# Side-chain swaps in a minibinder against a bacterial SnoaL-like domain-containing protein

The target, a bacterial SnoaL-like domain-containing protein, has the sequence: MTLHLPEPVTAYFQADKADSETVARCFTDDAVVKDEGHAYHGRVAIKKWKEETSAKYVYTCEPLKCESQDGKVVVTCRLDGNFPGSPADLRFFFELTGEQIASLEIIP

The starting design, an 85-residue minibinder, has the sequence: MSEAEELALLERRAEEALAKLDSGEAEEYFYRFYDAVAGVKGDDPLAMFYGILRAELEMMRGDREALREKLRNFLKWVRRERAAQ

Predicted starting complex, target first:
Amino acid sequence: MTLHLPEPVTAYFQADKADSETVARCFTDDAVVKDEGHAYHGRVAIKKWKEETSAKYVYTCEPLKCESQDGKVVVTCRLDGNFPGSPADLRFFFELTGEQIASLEIIP
Amino acid sequence: MSEAEELALLERRAEEALAKLDSGEAEEYFYRFYDAVAGVKGDDPLAMFYGILRAELEMMRGDREALREKLRNFLKWVRRERAAQ
């Protein structure tokens, strides 16, 4: 199944398969990630967020669909791995600025 | 509560919810499981996943087949975790 995503969003999911430093570089300097009620401001915090979530658990993240909502790119992703509640479908709300991500919010 | 006790509680609540899913008690046992999930304390990677599970359970309220699949998968996970301790 092939899904067409904006280039910065494609880069994010490719970086997610690589490492946390590459993920952080997908974002603007002062970007924010909001995940489960926590906010991570700036690339240093975003790198740490990615390091923490991938240190204990191995899971895949598969984009299932992409749509536009209120000026945001909304990607539904299936996370599947060895964690409570797996598999889980999460919505990734991307705000884009040029070729980078200005914000990302992840909610079920 | 210890991690082992917490996993045992979660397993029991999930088993009860699944067993009652097709009965008039389904809503009651759903909330017993939901409350156990919502009450889990822990460090961020695990706490985050329990938060996602809680939110998905809220969204699935009234969707019996989605709940059945979720409960069966959760039981697989929790039993594997308890066996690996």
């Amino acid at each position: 199944m092939t899904l067409h995503l904006p280039e910065p969003v494609t880069a994010y999911f490719q970086a997610d398969k690589a490492d946390s430093e590459t993920v952080a570089r997908c974002f603007t300097d002062d970007a924010v990630v909001k995940d489960e009620g926590h906010a991570y401001h700036g690339r240093v915090a975003i790198k740490k967020w990615k390091e923490e979530t991938s240190a204990k658990y191995v899971y895949t993240c598969e984009p299932l669909k992409c749509e536009s909502q209120d000026g945001k790119v909304v990607v539904t992703c299936r996370l599947d791995g060895n964690f409570p509640g797996s598999p889980a479908d999460l919505r990734f709300f991307f705000e884009l600025t040029g070729e980078q991500i200005a914000s990302l919010e992840i909610i079920p | 509560m210890s991690e082992a006790e917490e996993l045992a509680l979660l397993e029991r609540r999930a088993e009860e919810a699944l067993a009652k899913l097709d009965s008039g008690e389904a809503e009651e046992y759903f909330y017993r499981f939901y409350d156990a999930v919502a009450g889990v304390k822990g460090d961020d990677p695990l706490a985050m996943f329990y938060g996602i599970l809680r939110a998905e359970l809220e969204m699935m309220r009234g969707d019996r087949e989605a709940l059945r699949e979720k409960l069966r998968n959760f039981l697989k996970w929790v039993r594997r975790e308890r066996a690996a301790q």

The site on the target combines a hydrophobic patch (Tyr57, Tyr59, Phe83 and Pro84), exposed backbone from Gly85 to Asp89, and a flank formed by Glu36, Leu90 and Pro108. Helix 3 of the binder lies across these features, while helix 4 meets the target loop running from Asn82 to Pro87. All structures and binding effects described here are computed predictions rather than measurements.

## 1. Glu56Tyr, Met59Val and Trp77Ala

Together, Glu56Tyr, Met59Val and Trp77Ala in the binder are predicted to disfavor binding strongly. In the starting design, Glu56 hydrogen-bonds to the backbone of target Asp89, Met59 rests on target Pro108, and Trp77 covers target Asn82, Phe83 and Pro84 while hydrogen-bonding to Asn82. The variant cannot be placed reliably on the target. Disturbing several anchors at once is a plausible cause, but no single swap can be blamed. The starting design stays.

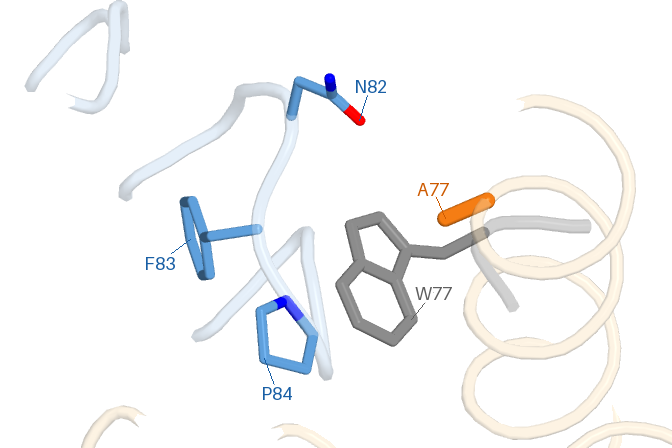
Trp77Ala is laid onto the earlier pose, with the old side chain gray, the new one orange, and target Asn82, Phe83 and Pro84 blue. Dashes in these pictures mark polar contacts in a single prediction; the description keeps to bonds found in a majority of the models.

## 2. Met48Arg

After Met48Arg, the binder is predicted to hold the target more tightly than the starting design does. Methionine lies against target Glu36 and Thr53, whereas arginine lies against Asp35 and Glu36 and forms a salt bridge with Asp35. A long, positively charged side chain probably suits this acidic edge better than a nonpolar one. The variant becomes the best design so far.

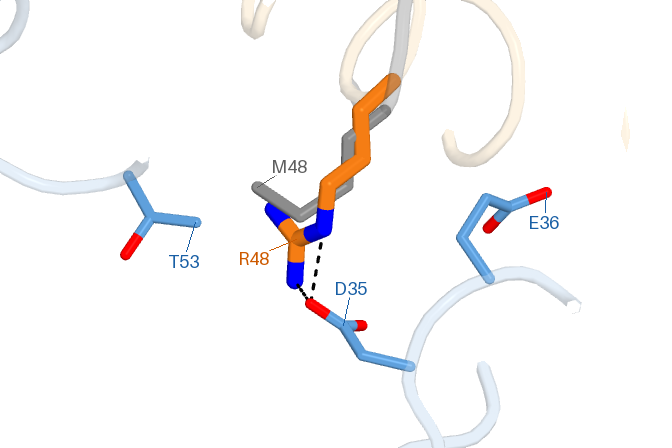
Met48Arg is shown with target Asp35, Glu36 and Thr53.

## 3. Arg54Ala

In the Arg54Ala variant, the binder's predicted hold on the target is essentially unchanged. Neither side chain at this helix 3 position makes a lasting contact with the target. Elsewhere, binder Arg48 gains a hydrogen bond to target Tyr40 and binder Lys70 settles against target Gly85, without evident benefit. The swap is not kept.

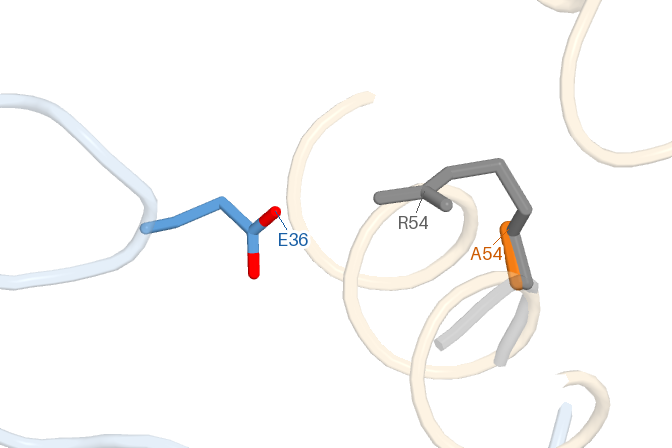
Arg54Ala is shown with target Glu36.

## 4. Leu53Thr, Lys70Val and Arg80Gln

Within the binding region, Leu53Thr, Lys70Val and Arg80Gln jointly disfavor predicted binding by a large margin. Beforehand, binder Leu53 lies on target Gly85, Lys70 hydrogen-bonds to the backbone of target Gly85 and Pro87, and Arg80 only grazes target Asn82. No dependable bound arrangement emerges for the variant. A valine side chain cannot donate lysine's hydrogen bonds, and threonine offers less nonpolar surface than leucine, but their shares in the loss are unknown. All three swaps are dropped.

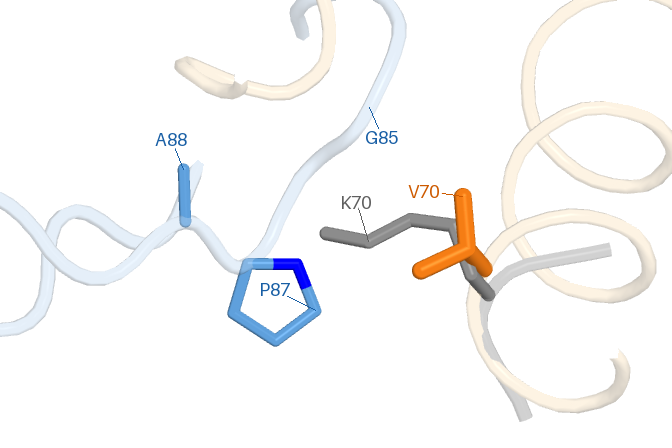
Lys70Val is laid onto the earlier pose beside target Gly85, Pro87 and Ala88.

## 5. Glu56Ile

After Glu56Ile, the binder is expected to hold the target far more loosely than the best design so far does. The glutamate, on helix 3, touches target Ala88 and hydrogen-bonds to the backbone of Asp89; with isoleucine, the binder's placement becomes uncertain. A branched, nonpolar side chain may fit poorly beside this exposed polar backbone. Glu56 is retained.

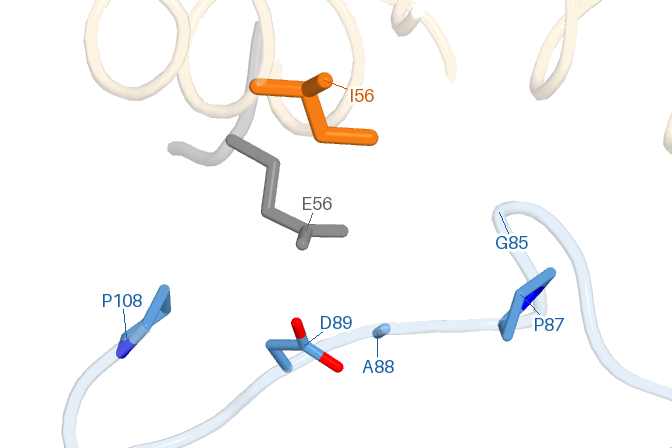
Glu56Ile is laid onto the earlier pose among target Gly85, Pro87, Ala88, Asp89 and Pro108.

## 6. Phe49Trp, Ile52Ala and Ala55Ser

In the variant with Phe49Trp, Ile52Ala and Ala55Ser, the binder's modelled hold is weaker. Tryptophan keeps phenylalanine's contacts with target Tyr57, Tyr59, Phe83 and Pro84 and adds Leu79. Ala52 gives up isoleucine's packing against target Leu90 and Pro108, although its backbone hydrogen-bonds to target Glu36. Ser55 still touches target Pro108. Lost nonpolar packing or a poorer fit of the larger ring could be responsible. None of the swaps is carried forward.

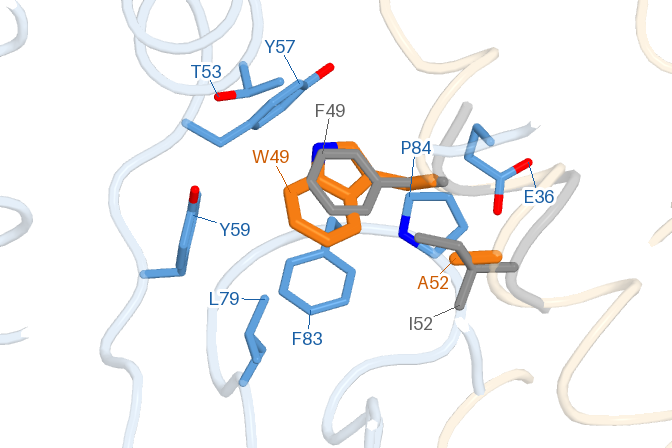
Phe49Trp and Ile52Ala are shown with target residues including Glu36, Tyr57, Tyr59, Leu79, Phe83 and Pro84.

## 7. Leu46Tyr, Tyr50Met and Ile52Thr

Leu46Tyr, Tyr50Met and Ile52Thr, all on binder helix 3, together favor predicted binding. Positions 46 and 50 touch target Pro84 both before and after. Thr52 keeps isoleucine's contact with target Pro108 but exchanges Leu90 for a hydrogen bond to Glu36, which suggests that a small polar residue suits this partly charged flank.

Binder Arg48 also gains contact with target His38 and a hydrogen bond to Tyr40. Binder Trp77 hydrogen-bonds to the backbone of target Asn82 and stops packing against that residue, while binder Phe74 leaves target Pro84. The gain belongs to the three swaps as a set, and the variant becomes the best design so far.

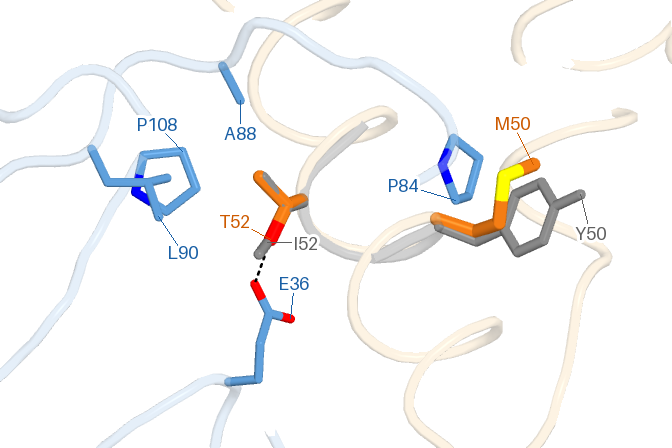
Ile52Thr and Tyr50Met are shown with target Glu36, Pro84, Ala88, Leu90 and Pro108.

## 8. Arg54Ala

After Arg54Ala in this new background, the binder is predicted to hold the target more tightly than the best design so far does. Position 54 still has no persistent target contact. Binder Glu56 gains contact with target Pro108 and loses its hydrogen bond to the Asp89 backbone, so that bond appears dispensable here. The contacts do not explain the gain, but comparison with trial 3 suggests that a swap's effect depends on the surrounding sequence. Ala54 is carried forward.

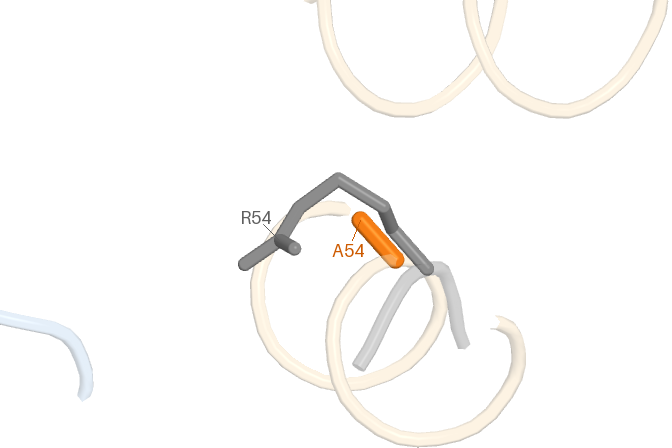
Arg54Ala is shown with no target residue near enough to be drawn.

## 9. Arg48Leu

In the Arg48Leu variant, the binder's computed hold is weaker. Arginine lies against target Asp35, Glu36 and His38, forms the salt bridge with Asp35, and hydrogen-bonds to Tyr40 and Thr53. Leucine keeps only the His38 contact, and a new contact between binder Thr52 and target Leu90 does not compensate. As with methionine, a nonpolar side chain seems unable to engage this cluster of polar groups. Arg48 stays.

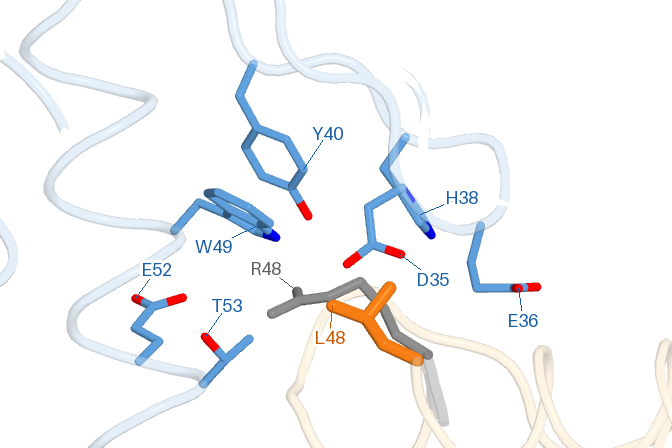
Arg48Leu is shown with target residues including Asp35, Glu36, His38, Tyr40 and Thr53.

## 10. Met59Gly

Met59Gly, on binder helix 3, has a neutral influence on predicted binding. Glycine loses methionine's contact with target Pro108. Binder Thr52 and Asn73 pick up target Leu90 and Pro87, respectively, while binder Arg48 and Phe49 lose packing against target Asp35 and Leu79. Either the methionine contributes little or these shifts offset its removal. The swap is not adopted.

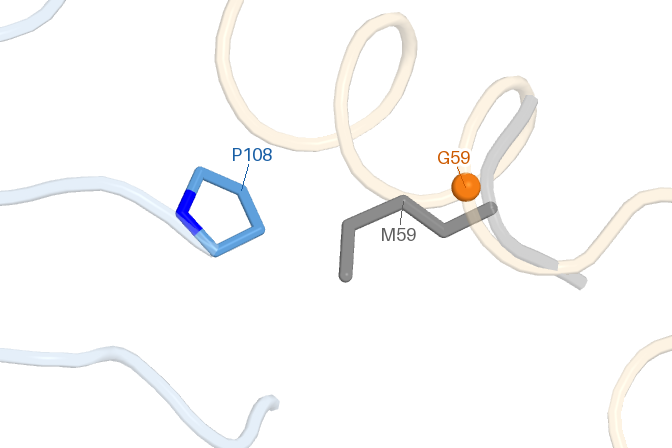
Met59Gly is shown with target Pro108.

## 11. Thr52Arg

After Thr52Arg, the binder is expected to hold the target more loosely than the best design so far does. Threonine touches target Glu36 and Pro108 and has a backbone hydrogen bond to Glu36. Arginine keeps both contacts and adds target Leu90 and a salt bridge with Asp35, but loses the hydrogen bond. Because binder Arg48 already pairs with that aspartate, a second bulky cation may bring more crowding and repulsion than attraction. Thr52 is retained.

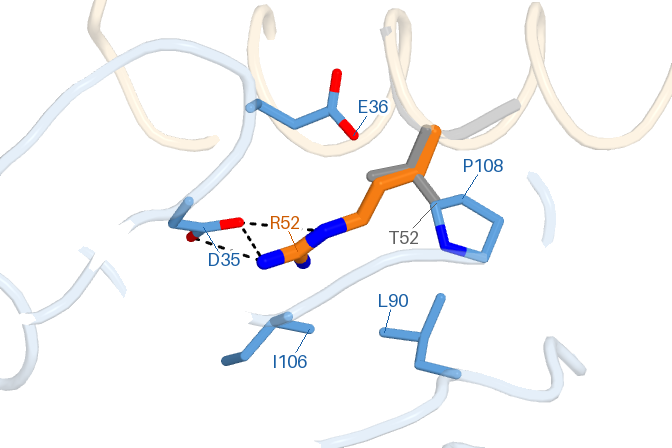
Thr52Arg is shown with target Asp35, Glu36, Leu90, Ile106 and Pro108.

## 12. Tyr46Phe

In the Tyr46Phe variant, the binder's predicted hold is about the same. Either ring rests on target Pro84, which suggests that the hydroxyl adds little. Binder Phe49 loses contact with target Leu79 at no clear cost. The best design so far keeps Tyr46.

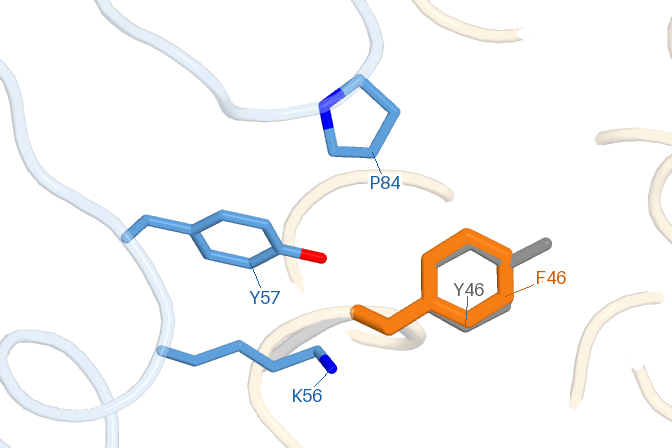
Tyr46Phe is shown with target Lys56, Tyr57 and Pro84.

## 13. Pro45Tyr

Pro45Tyr, early in binder helix 3, is predicted to disfavor binding. Proline fits against target Glu52, Thr53, Lys56 and Tyr57, and tyrosine keeps all but Lys56. Binder Arg48 loses its salt bridge with target Asp35 and its hydrogen bond to Thr53. New hydrogen bonds, from binder Asp43 and Arg48 to target His38 and from binder Glu56 to the target Asp89 backbone, do not make up the difference. The larger ring probably shifts this end of the helix and displaces the arginine. Pro45 stays.

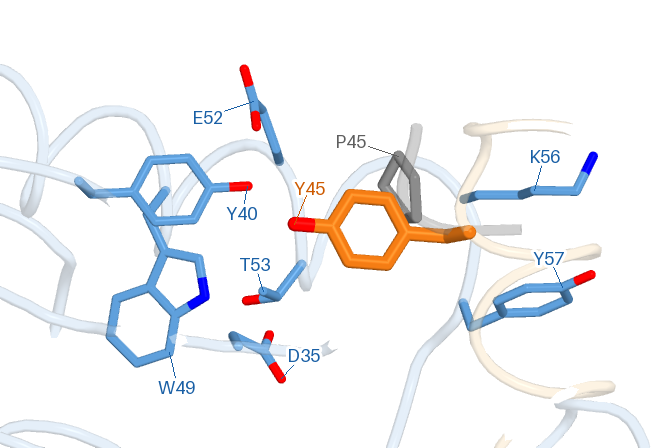
Pro45Tyr is shown with target residues including Asp35, Glu52, Thr53, Lys56 and Tyr57.

## 14. Met50Tyr

After Met50Tyr, the modelled binder holds the target far more loosely than the best design so far does. Both side chains touch target Pro84, but their neighbors rearrange. Binder Tyr46 gains target Phe83, and binder Arg48 gains target Tyr57 and a salt bridge with Glu36. Meanwhile, binder Asp43 leaves target His38, and binder Pro45 leaves target Glu52 and Thr53.

The starting design carries Tyr50 beside Leu46, so one possibility is that tyrosines a helical turn apart crowd each other and tilt the helix. The contacts alone do not account for so large a loss. Met50 is retained.

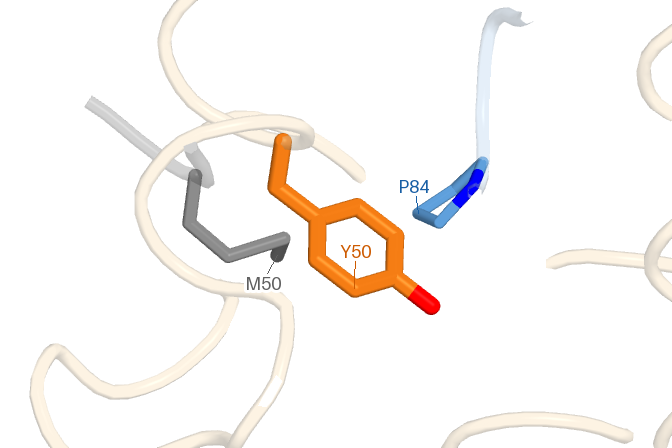
Met50Tyr is shown with target Pro84.

## 15. Pro45Tyr, Arg48Ser and Phe49Trp

In the variant with Pro45Tyr, Arg48Ser and Phe49Trp, the binder's predicted hold is weaker. Tyr45 again misses target Lys56. Ser48 touches only target Glu36, without arginine's salt bridge or hydrogen bonds, and Trp49 exchanges target Tyr59 for Leu90. Among other shifts, binder Thr52 loses its backbone hydrogen bond to target Glu36. The result agrees with trials 9 and 13 but leaves the effect of tryptophan itself unresolved. The swaps are dropped.

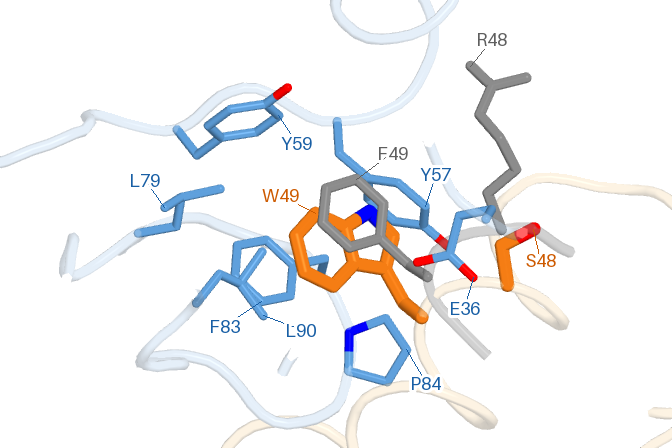
Phe49Trp and Arg48Ser are shown with target Glu36, Tyr57, Tyr59, Leu79, Phe83, Pro84 and Leu90.

## 16. Asp43Glu

Asp43Glu, in the binder loop before helix 3, has a neutral influence on computed binding. Both acidic side chains lie against target His38, and the loop presumably accommodates the extra methylene group. Asp43 stays.

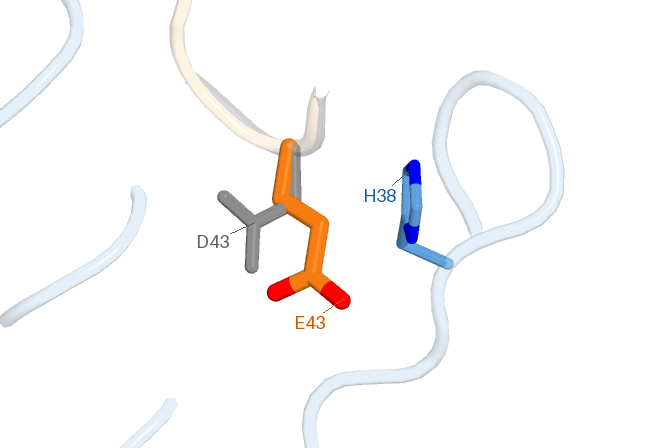
Asp43Glu is shown with target His38.

## The best design and what the target wants

The best design overall comes from trial 8 and carries Leu46Tyr, Met48Arg, Tyr50Met, Ile52Thr and Arg54Ala. It ranks far above the starting design in predicted binding, and its interface is modelled with confidence.

Its sequence is: MSEAEELALLERRAEEALAKLDSGEAEEYFYRFYDAVAGVKGDDPYARFMGTLAAELEMMRGDREALREKLRNFLKWVRRERAAQ

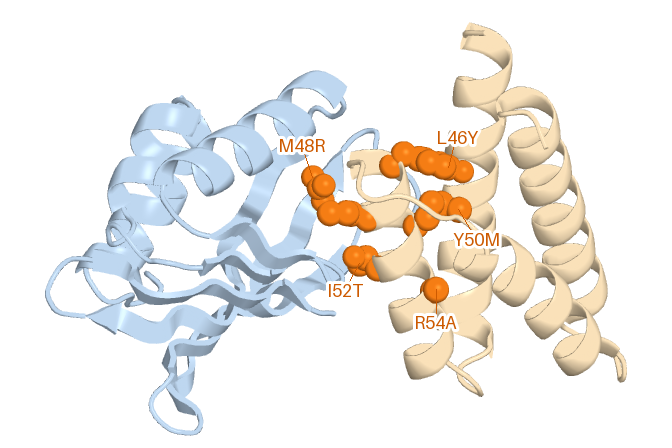
The whole final complex is shown with the target pale blue, the binder pale orange, and side chains that differ from the start as orange spheres.

The predictions favor a binder whose helix 3 matches both the acidic edge and the hydrophobic patch of the target. At binder position 48, arginine is preferred to methionine or leucine, probably because it reaches target Asp35, Tyr40 and Thr53. Binder Phe49 occupies the hydrophobic patch, compact Pro45 fits against the target helix, and either tyrosine or phenylalanine at 46 joins Met50 around target Pro84. Threonine is favored over arginine at 52, and glutamate over isoleucine at 56. Binder Leu53, Lys70 and Trp77 supply packing and backbone hydrogen bonds along the target's Asn82 to Pro87 loop, although their importance is inferred only from combined swaps.

Binder positions 43 and 59 tolerate the swaps tried, and alanine at 54 helps only in the later background. The predictions argue against the nonpolar replacements tried at 48 and 56, a second arginine at 52, a bulky ring at 45, and tyrosine at 50 in the final sequence.